Side-chain edits to an antibody Fv against a MarR family regulator

The target is a MarR family transcriptional regulator from Gemmatimonadota.

Target sequence: MDQIRLREQRFDERAYLFVLSALEHSQTKLTERRHITGPELAHACRDLALQRFGVMAKVVLDHWGIRSTLDIGDIVFTLVDLGLLISQPQDSRDDFYGVFDFADAFDREYPWSTTHV

Starting heavy and light chains, each numbered sequentially: VH: EVQLVQSGAEVKKPGASVKVSCKASGYTFTDYVMHWVRQAPGQGLEWIGGIVPIFGITKYRQKFQGRVTMTADTSTSTVYMELSSLRSEDTAVYYCARFTVVKTGGKFDFLLDVWGQGTLVTVSS VL: DVQVTQSPSSLSASVGDRVTITCRSSQSLISIFGNNDLSWYLHKPGKAPQLLIYEASTRFSGVPDRFSGSGSGTDFTLTISSLQPEDFATYYCMQYRYSSLTFGQGTKVEIK

Computed backbone of the complex, before any changes:
Amino acid sequence: MDQIRLREQRFDERAYLFVLSALEHSQTKLTERRHITGPELAHACRDLALQRFGVMAKVVLDHWGIRSTLDIGDIVFTLVDLGLLISQPQDSRDDFYGVFDFADAFDREYPWSTTHV
Amino acid sequence: EVQLVQSGAEVKKPGASVKVSCKASGYTFTDYVMHWVRQAPGQGLEWIGGIVPIFGITKYRQKFQGRVTMTADTSTSTVYMELSSLRSEDTAVYYCARFTVVKTGGKFDFLLDVWGQGTLVTVSS
Amino acid sequence: DVQVTQSPSSLSASVGDRVTITCRSSQSLISIFGNNDLSWYLHKPGKAPQLLIYEASTRFSGVPDRFSGSGSGTDFTLTISSLQPEDFATYYCMQYRYSSLTFGQGTKVEIK
């Protein structure tokens, strides 16, 4: 964790553990272990957050500093830079851009009519 | 057997605070979110808020924001709800309820499947 | 908050009758995953609420099959096909599409 903090300070320590848990969880669903793409890992994070936290998922991820799929990418590449994860040459941070909208997946707040549009 | 056992009835004066406990047994406490719901006399059910016990992360209905505090003690498998600045309209039966997630074919559903027995809080002068 | 409104507010019926309770939401309760985020609860005086139905029509474990739910989007129905003496209670719908969970005002079922 100390080496992570030297590179990135936006995310709670538990955010890194959560992303690692999502990667492990995605592997248990596969018949054969393989490389997981950025979009696949982003969706694994979505599913794990909903499974663990239900309607509270957005509140938990907000506490950890995770507000977009690009934030998931930043966490992943911090772990890659430290040698805690392995990436393939075609993997990039931009693979995580716009994979899904956090509001669509997690934001369950009632949209107030004209004042919020 | 999954059980939620709540603390006993309370009588309070306006302006005081009350802290209701909810002790869980028969399941892994830290795997489930806990919610609080109340029913005032002659009224329907009203959601107050929820807590993720393993992290202490909370969300409260806006009406209660600033007056309610939820905490969890994982060593005793107990959730607490404290309501401050009590008013007569806070007279109600307060329930804790376990929140369970069901996943079917890629869909998620959220259930209040186990409820405590309720705690009557009476606020009178 | 999403408004969920039940009809009727109360009713009287005899044992063996078919009873129908409706719940109407001010917003669609269909999630992005396509399920209807509405549940039904039974509440008797002096007892904790009990879950009956979730996802508009799925019976919770142990719930007798005389209880059924239907509907989609904004309009939902709970049906008790043959009312029993133990079914005297107040029934609530609850939406869980939005994180500020909302109950209907309740429908009191009185057995004649």

All structures and outcomes here are computed predictions, and none has been tested by experiment.

The first candidate puts threonine in place of heavy Gly50 and isoleucine in place of light Ser99. Predicted binding is far weaker, so the starting design remains the current lead. Gly50, in CDR-H2, only grazes target Met56, while Ser99, in CDR-L3, rests against target Val55 and Arg108 and shares a backbone hydrogen bond with the latter. The variant cannot be placed reliably on the target. The larger, branched side chains may crowd this area, though either edit could be responsible.

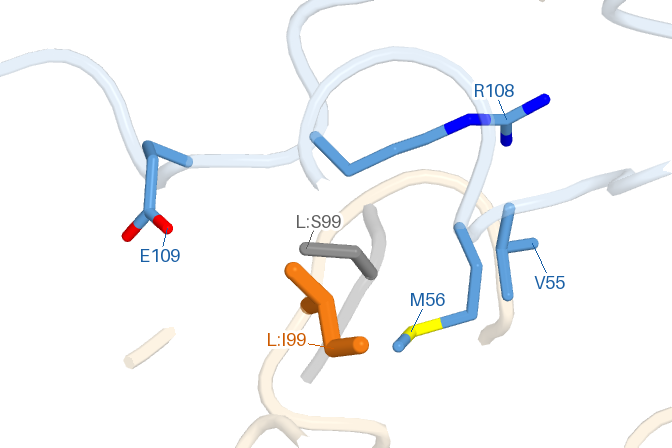
Isoleucine in place of light Ser99, with the old side chain gray, the new one orange, and target Val55, Met56, Arg108 and Glu109 blue. Here and below, any dashes link polar atoms that lie close in one sampled model; the discussion ignores those that don't recur across predictions.

The second candidate has proline in place of light Ser100. Its modelled grip on the target loosens sharply, and the edit is dropped. This CDR-L3 serine has no consistent target contact, and the variant gives no dependable structure of the complex, so contacts do not explain the loss. Proline restricts the backbone and removes an amide hydrogen, which may distort the loop that positions light Tyr98 and Ser99.

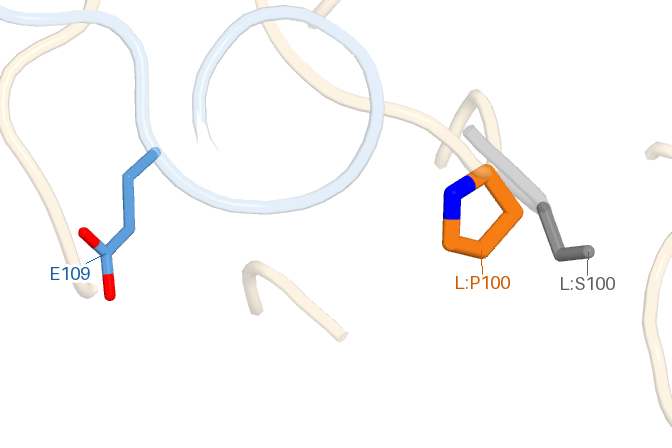
Proline in place of light Ser100, shown with target Glu109.

Glutamate in place of heavy Phe99 is worth a look, because it greatly improves predicted binding. This candidate becomes the current lead. The CDR-H3 phenylalanine lies against target Val55, and glutamate keeps that contact while adding a hydrogen bond to the valine's backbone. The gain belongs to this single edit, plausibly because a carboxylate can accept a bond from a backbone amide. Even a hydrophobic target residue offers polar atoms to pair with.

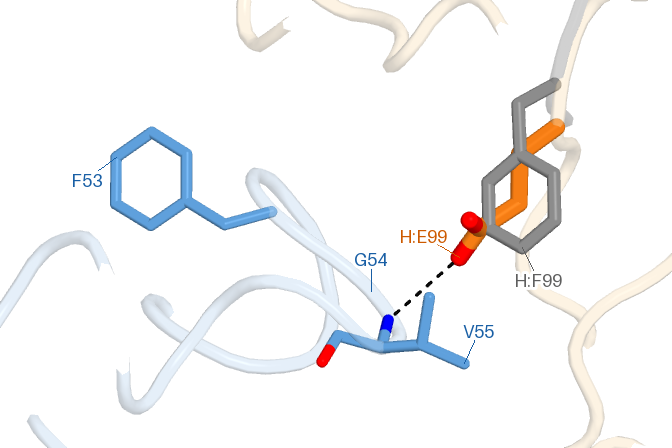
Glutamate in place of heavy Phe99, with target Phe53, Gly54 and Val55.

Next come leucine in place of light Arg97 and threonine in place of light Ser99, both in CDR-L3. Binding is predicted to be stronger, and both edits pass into the current lead. Arg97 hydrogen-bonds to target Asp107 and Arg108 but holds its positive charge near that of Arg108. Leucine gives up the bonds and the charge, and only brushes target Phe106 and Asp107. Threonine trades serine's bonds to target Arg108 for bonds to Asp107 and the Val55 backbone, and also reaches target Met56. Either reduced repulsion or these new contacts could account for the gain.

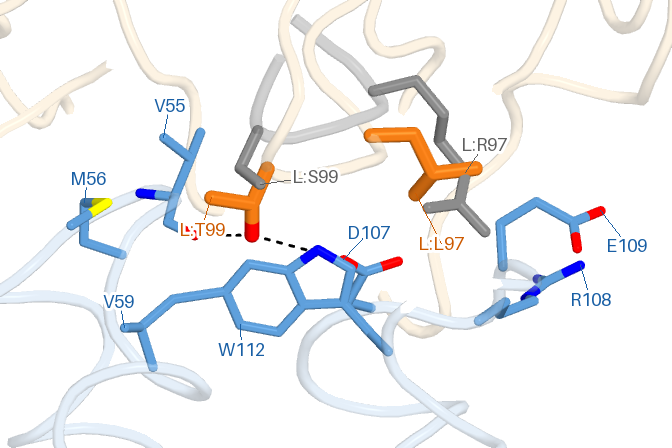
Leucine in place of light Arg97 and threonine in place of light Ser99, with target Val55, Met56, Asp107 and Arg108.

The fifth candidate carries tyrosine in place of heavy Gly50 and lysine in place of light Tyr98. Its computed grip loosens greatly, and the current lead stands. In the lead, Gly50 sits just within reach of target Met56, and the Tyr98 ring lies along target Arg108 and Glu109. No trustworthy arrangement emerges for the variant. A ring may not fit at heavy position 50, and lysine may be unwelcome beside the target's arginine.

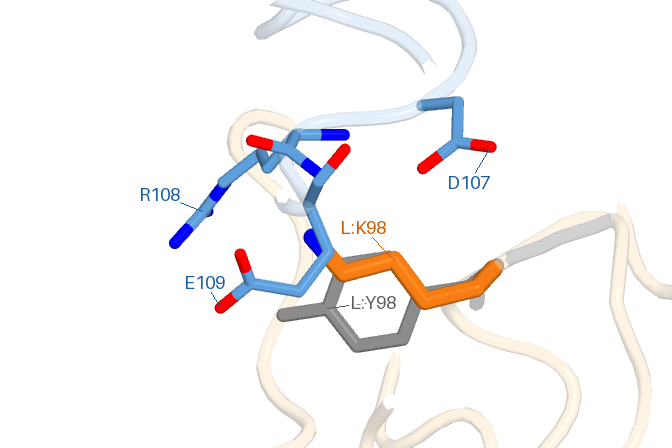
Lysine in place of light Tyr98, overlaid on the current lead's pose, with target Asp107, Arg108 and Glu109.

Tyrosine in place of heavy Val52, paired with leucine in place of light Ile32, is worth a look, because it impairs predicted binding. Neither edit is kept. Val52, in CDR-H2, nestles among target Phe53, Met56 and Val60, whereas tyrosine meets only Phe53. Heavy Val33, heavy Lys59 and light Tyr98 also lose contacts. In CDR-L1, leucine touches target Asp104 and Ala105 just as isoleucine does, so the likelier cause is a tyrosine too bulky for the hydrophobic patch.

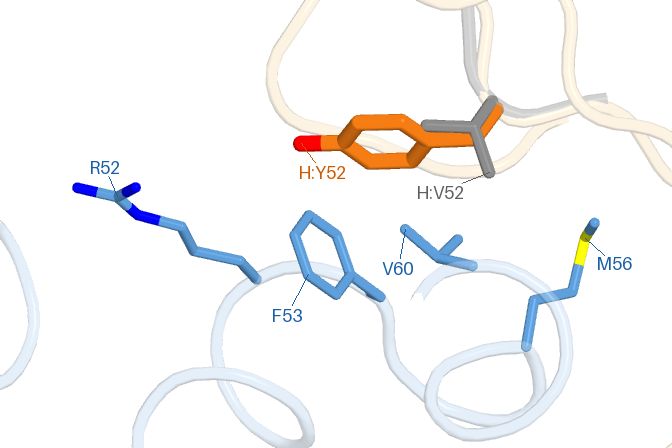
Tyrosine in place of heavy Val52, with target Phe53, Met56 and Val60.

The seventh candidate has tyrosine in place of heavy Phe108 and serine in place of light Thr99. Expected binding is about the same, and the current lead is unchanged. In CDR-H3, tyrosine keeps the ring against target Asp47 and Leu50 and gains a hydrogen bond to Asp47, but loses Gln51. Serine retains the bonds to target Asp107 while giving up Met56 and the bond to the Val55 backbone. Light Ser100 gains a bond to target Glu109. These gains and losses may simply cancel.

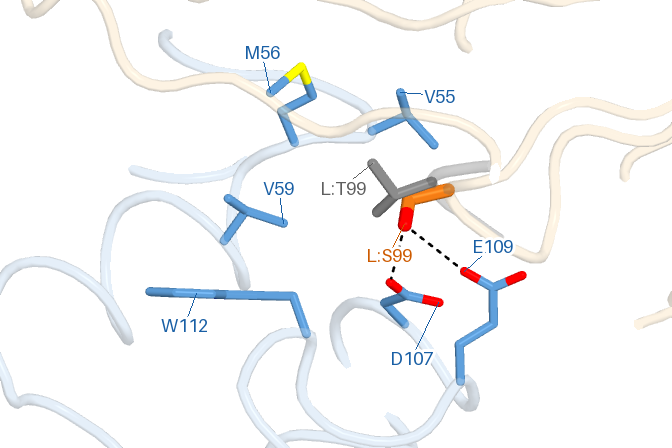
Serine in place of light Thr99, with target Val55, Met56, Asp107 and Glu109.

With leucine in place of heavy Phe110 and arginine in place of light Phe33, the modelled grip loosens greatly, and the candidate is set aside. Phe110, in CDR-H3, covers target Gly54 and Val55, but leucine reaches only Val55. Phe33, in CDR-L1, leans on target Arg46 and Leu50, and arginine exchanges that packing for a hydrogen bond to the backbone of target Ala105. Other light-chain contacts shift too. The new bond apparently cannot make up for the lost aromatic surfaces.

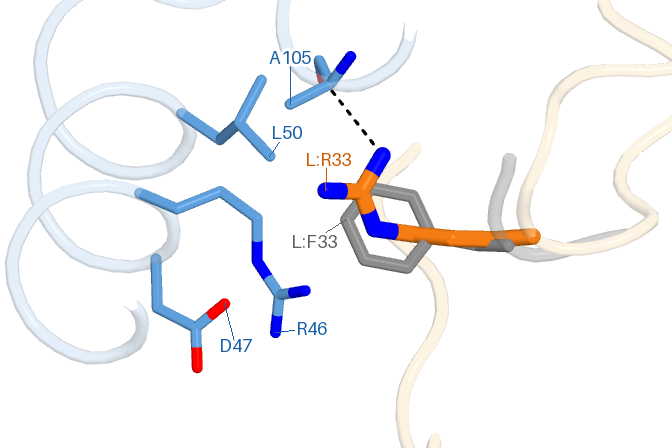
Arginine in place of light Phe33, with target Arg46, Leu50 and Ala105.

Tryptophan in place of both heavy Gly50 and heavy Thr58 deserves a look, because it severely impairs computed binding. The current lead stays. Both original CDR-H2 residues lightly touch target Met56, and Thr58 also skims Val59. The candidate has no reliable bound position, so crowding is only an inference. Every candidate that enlarges Gly50 has fared badly, although always alongside a second edit.

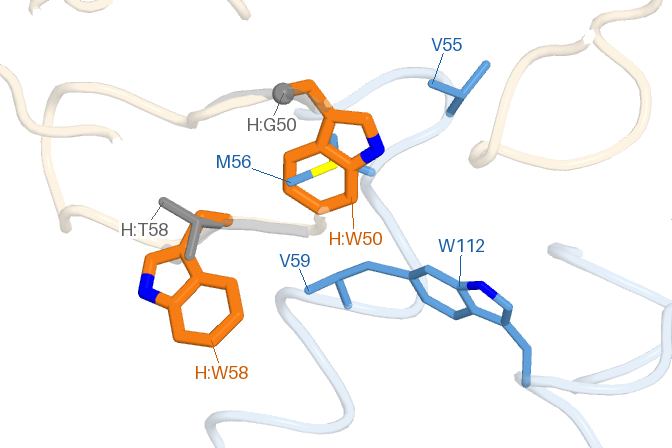
Tryptophans in place of heavy Gly50 and Thr58, overlaid on the current lead's pose, with target Val55, Met56, Val59 and Trp112.

The tenth candidate puts arginine back in place of light Leu97 and histidine in place of light Tyr98. Predicted binding is stronger, and this becomes the current lead. Where leucine makes only glancing contact, arginine hydrogen-bonds to the backbones of target Asp104 and Phe106, despite again lying near target Arg108. Histidine preserves tyrosine's contacts with target Arg108 and Glu109 and adds a bond to Asp107. The added bonds probably help, though neither edit is tested alone. Removing the charge at light position 97 is evidently not essential.

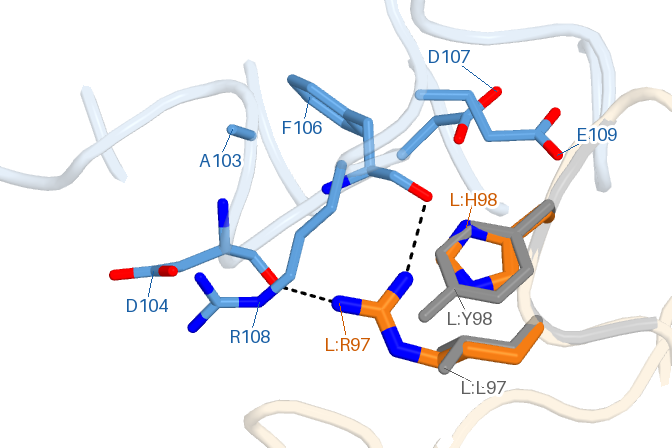
Arginine in place of light Leu97 and histidine in place of light Tyr98, with target Asp104, Phe106, Asp107, Arg108 and Glu109.

The next candidate has glutamate in place of heavy Phe55 and aspartate in place of heavy Phe108. Its predicted grip loosens, and neither edit is kept. Phe55, in CDR-H2, sits against target Arg14, Phe53 and Trp64. Glutamate forms a salt bridge with Arg14 and still meets Trp64, but loses Phe53. Aspartate holds only target Leu50, letting go of Asp47 and Gln51. Lost packing, perhaps with repulsion from Asp47, seems to outweigh the salt bridge.

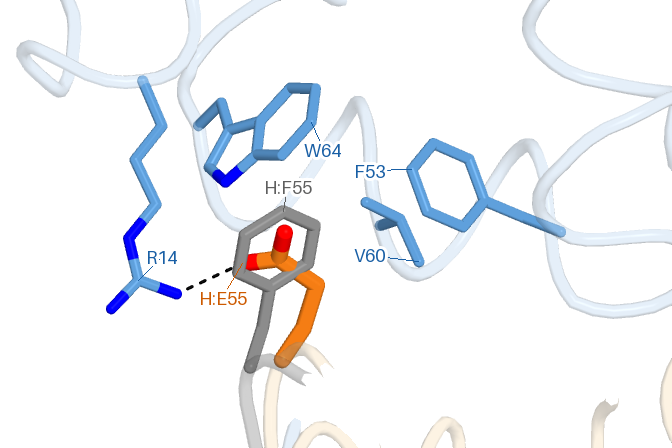
Glutamate in place of heavy Phe55, with target Arg14, Phe53 and Trp64.

Tyrosine in place of heavy His35, with leucine in place of heavy Phe108, merits attention because it greatly impairs modelled binding. The current lead holds. His35, in CDR-H1, scarcely reaches target Val55, while tyrosine presses against Met56. Leucine keeps target Leu50 and Gln51 but loses Asp47. These modest contact changes do not readily explain so large a drop.

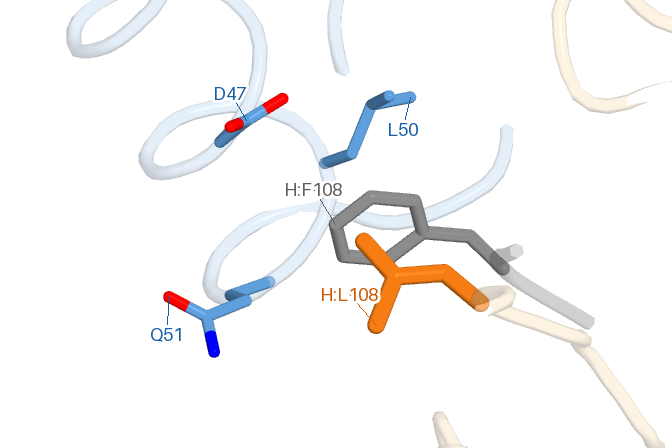
Leucine in place of heavy Phe108, with target Asp47, Leu50 and Gln51.

The thirteenth candidate has tyrosine in place of heavy Val101 and glutamate in place of heavy Phe110, both in CDR-H3. Computed binding is far weaker, and both edits are dropped. Tyrosine keeps valine's contact with target Gln51 and adds a hydrogen bond to it, while glutamate still lies over target Gly54 and Val55. The contacts alone suggest no loss. One possible cost is burying a carboxylate that, unlike heavy Glu99, finds no hydrogen-bond partner on the target.

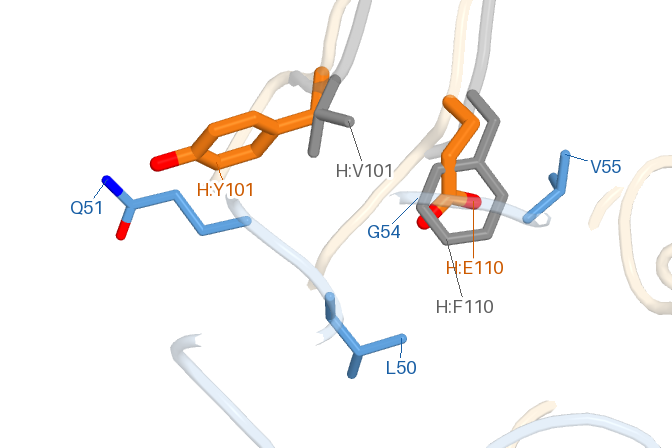
Tyrosine in place of heavy Val101 and glutamate in place of heavy Phe110, with target Gln51, Gly54 and Val55.

Another candidate combines tyrosine in place of heavy Phe108 with tryptophan in place of heavy Phe110. Its expected grip loosens, leaving the current lead in place. Tyrosine stays on target Asp47 and Leu50 but loses Gln51, this time without gaining a hydrogen bond. Tryptophan keeps target Gly54 and Val55 and extends to Leu50. The two larger side chains may compete for room around that leucine.

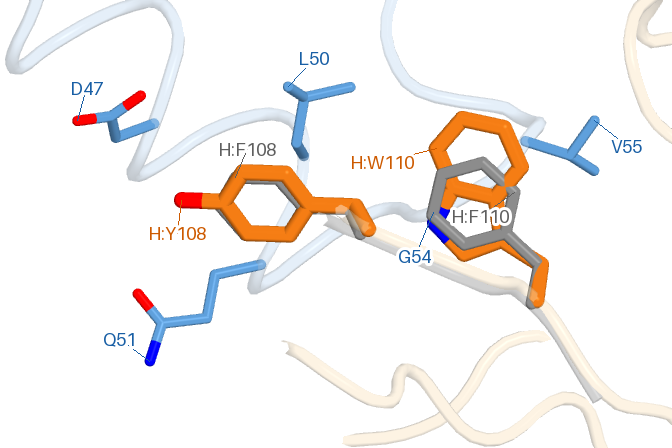
Tyrosine in place of heavy Phe108 and tryptophan in place of heavy Phe110, with target Asp47, Leu50, Gln51, Gly54 and Val55.

The best design overall is the tenth candidate, predicted to bind far better than the start. It differs by heavy Glu99, light His98 and light Thr99, with light Arg97 restored.

Final sequence: VH: EVQLVQSGAEVKKPGASVKVSCKASGYTFTDYVMHWVRQAPGQGLEWIGGIVPIFGITKYRQKFQGRVTMTADTSTSTVYMELSSLRSEDTAVYYCARETVVKTGGKFDFLLDVWGQGTLVTVSS VL: DVQVTQSPSSLSASVGDRVTITCRSSQSLISIFGNNDLSWYLHKPGKAPQLLIYEASTRFSGVPDRFSGSGSGTDFTLTISSLQPEDFATYYCMQYRHTSLTFGQGTKVEIK

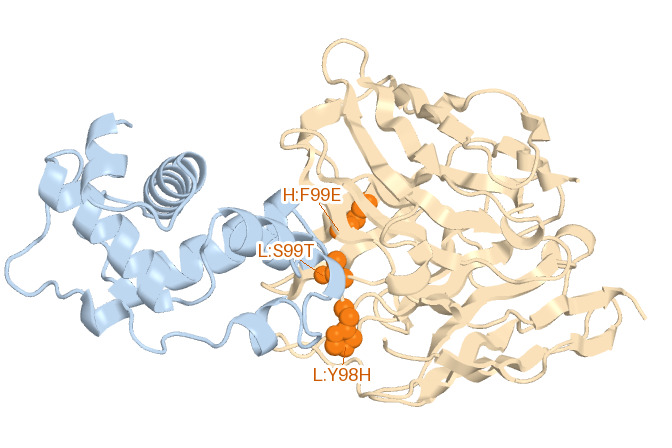
The final complex, with the target pale blue, the binder pale orange and side chains that differ from the start as orange spheres.

The predictions favor a binder that covers the target's hydrophobic surfaces with well-sized nonpolar side chains. Heavy Val33, Val52, Phe55 and Ile57 cover the patch from target Phe53 to Trp64, while heavy Phe108, heavy Phe110 and light Phe33 cover the stretch from target Arg46 to Val55. No candidate replacing one of these phenylalanines improves on its lead.

Polar side chains are favored where they add hydrogen bonds while preserving packing. The clearest case is heavy Glu99 at the backbone of target Val55. Paired edits also support light Arg97, His98 and a small hydroxyl residue at light position 99, facing target Asp104 to Glu109.

The predictions argue against proline at light position 100. Less certainly, since the edits come in pairs, they disfavor bulky residues at heavy positions 35, 50 and 52, and charged replacements for the phenylalanines that remain at the interface.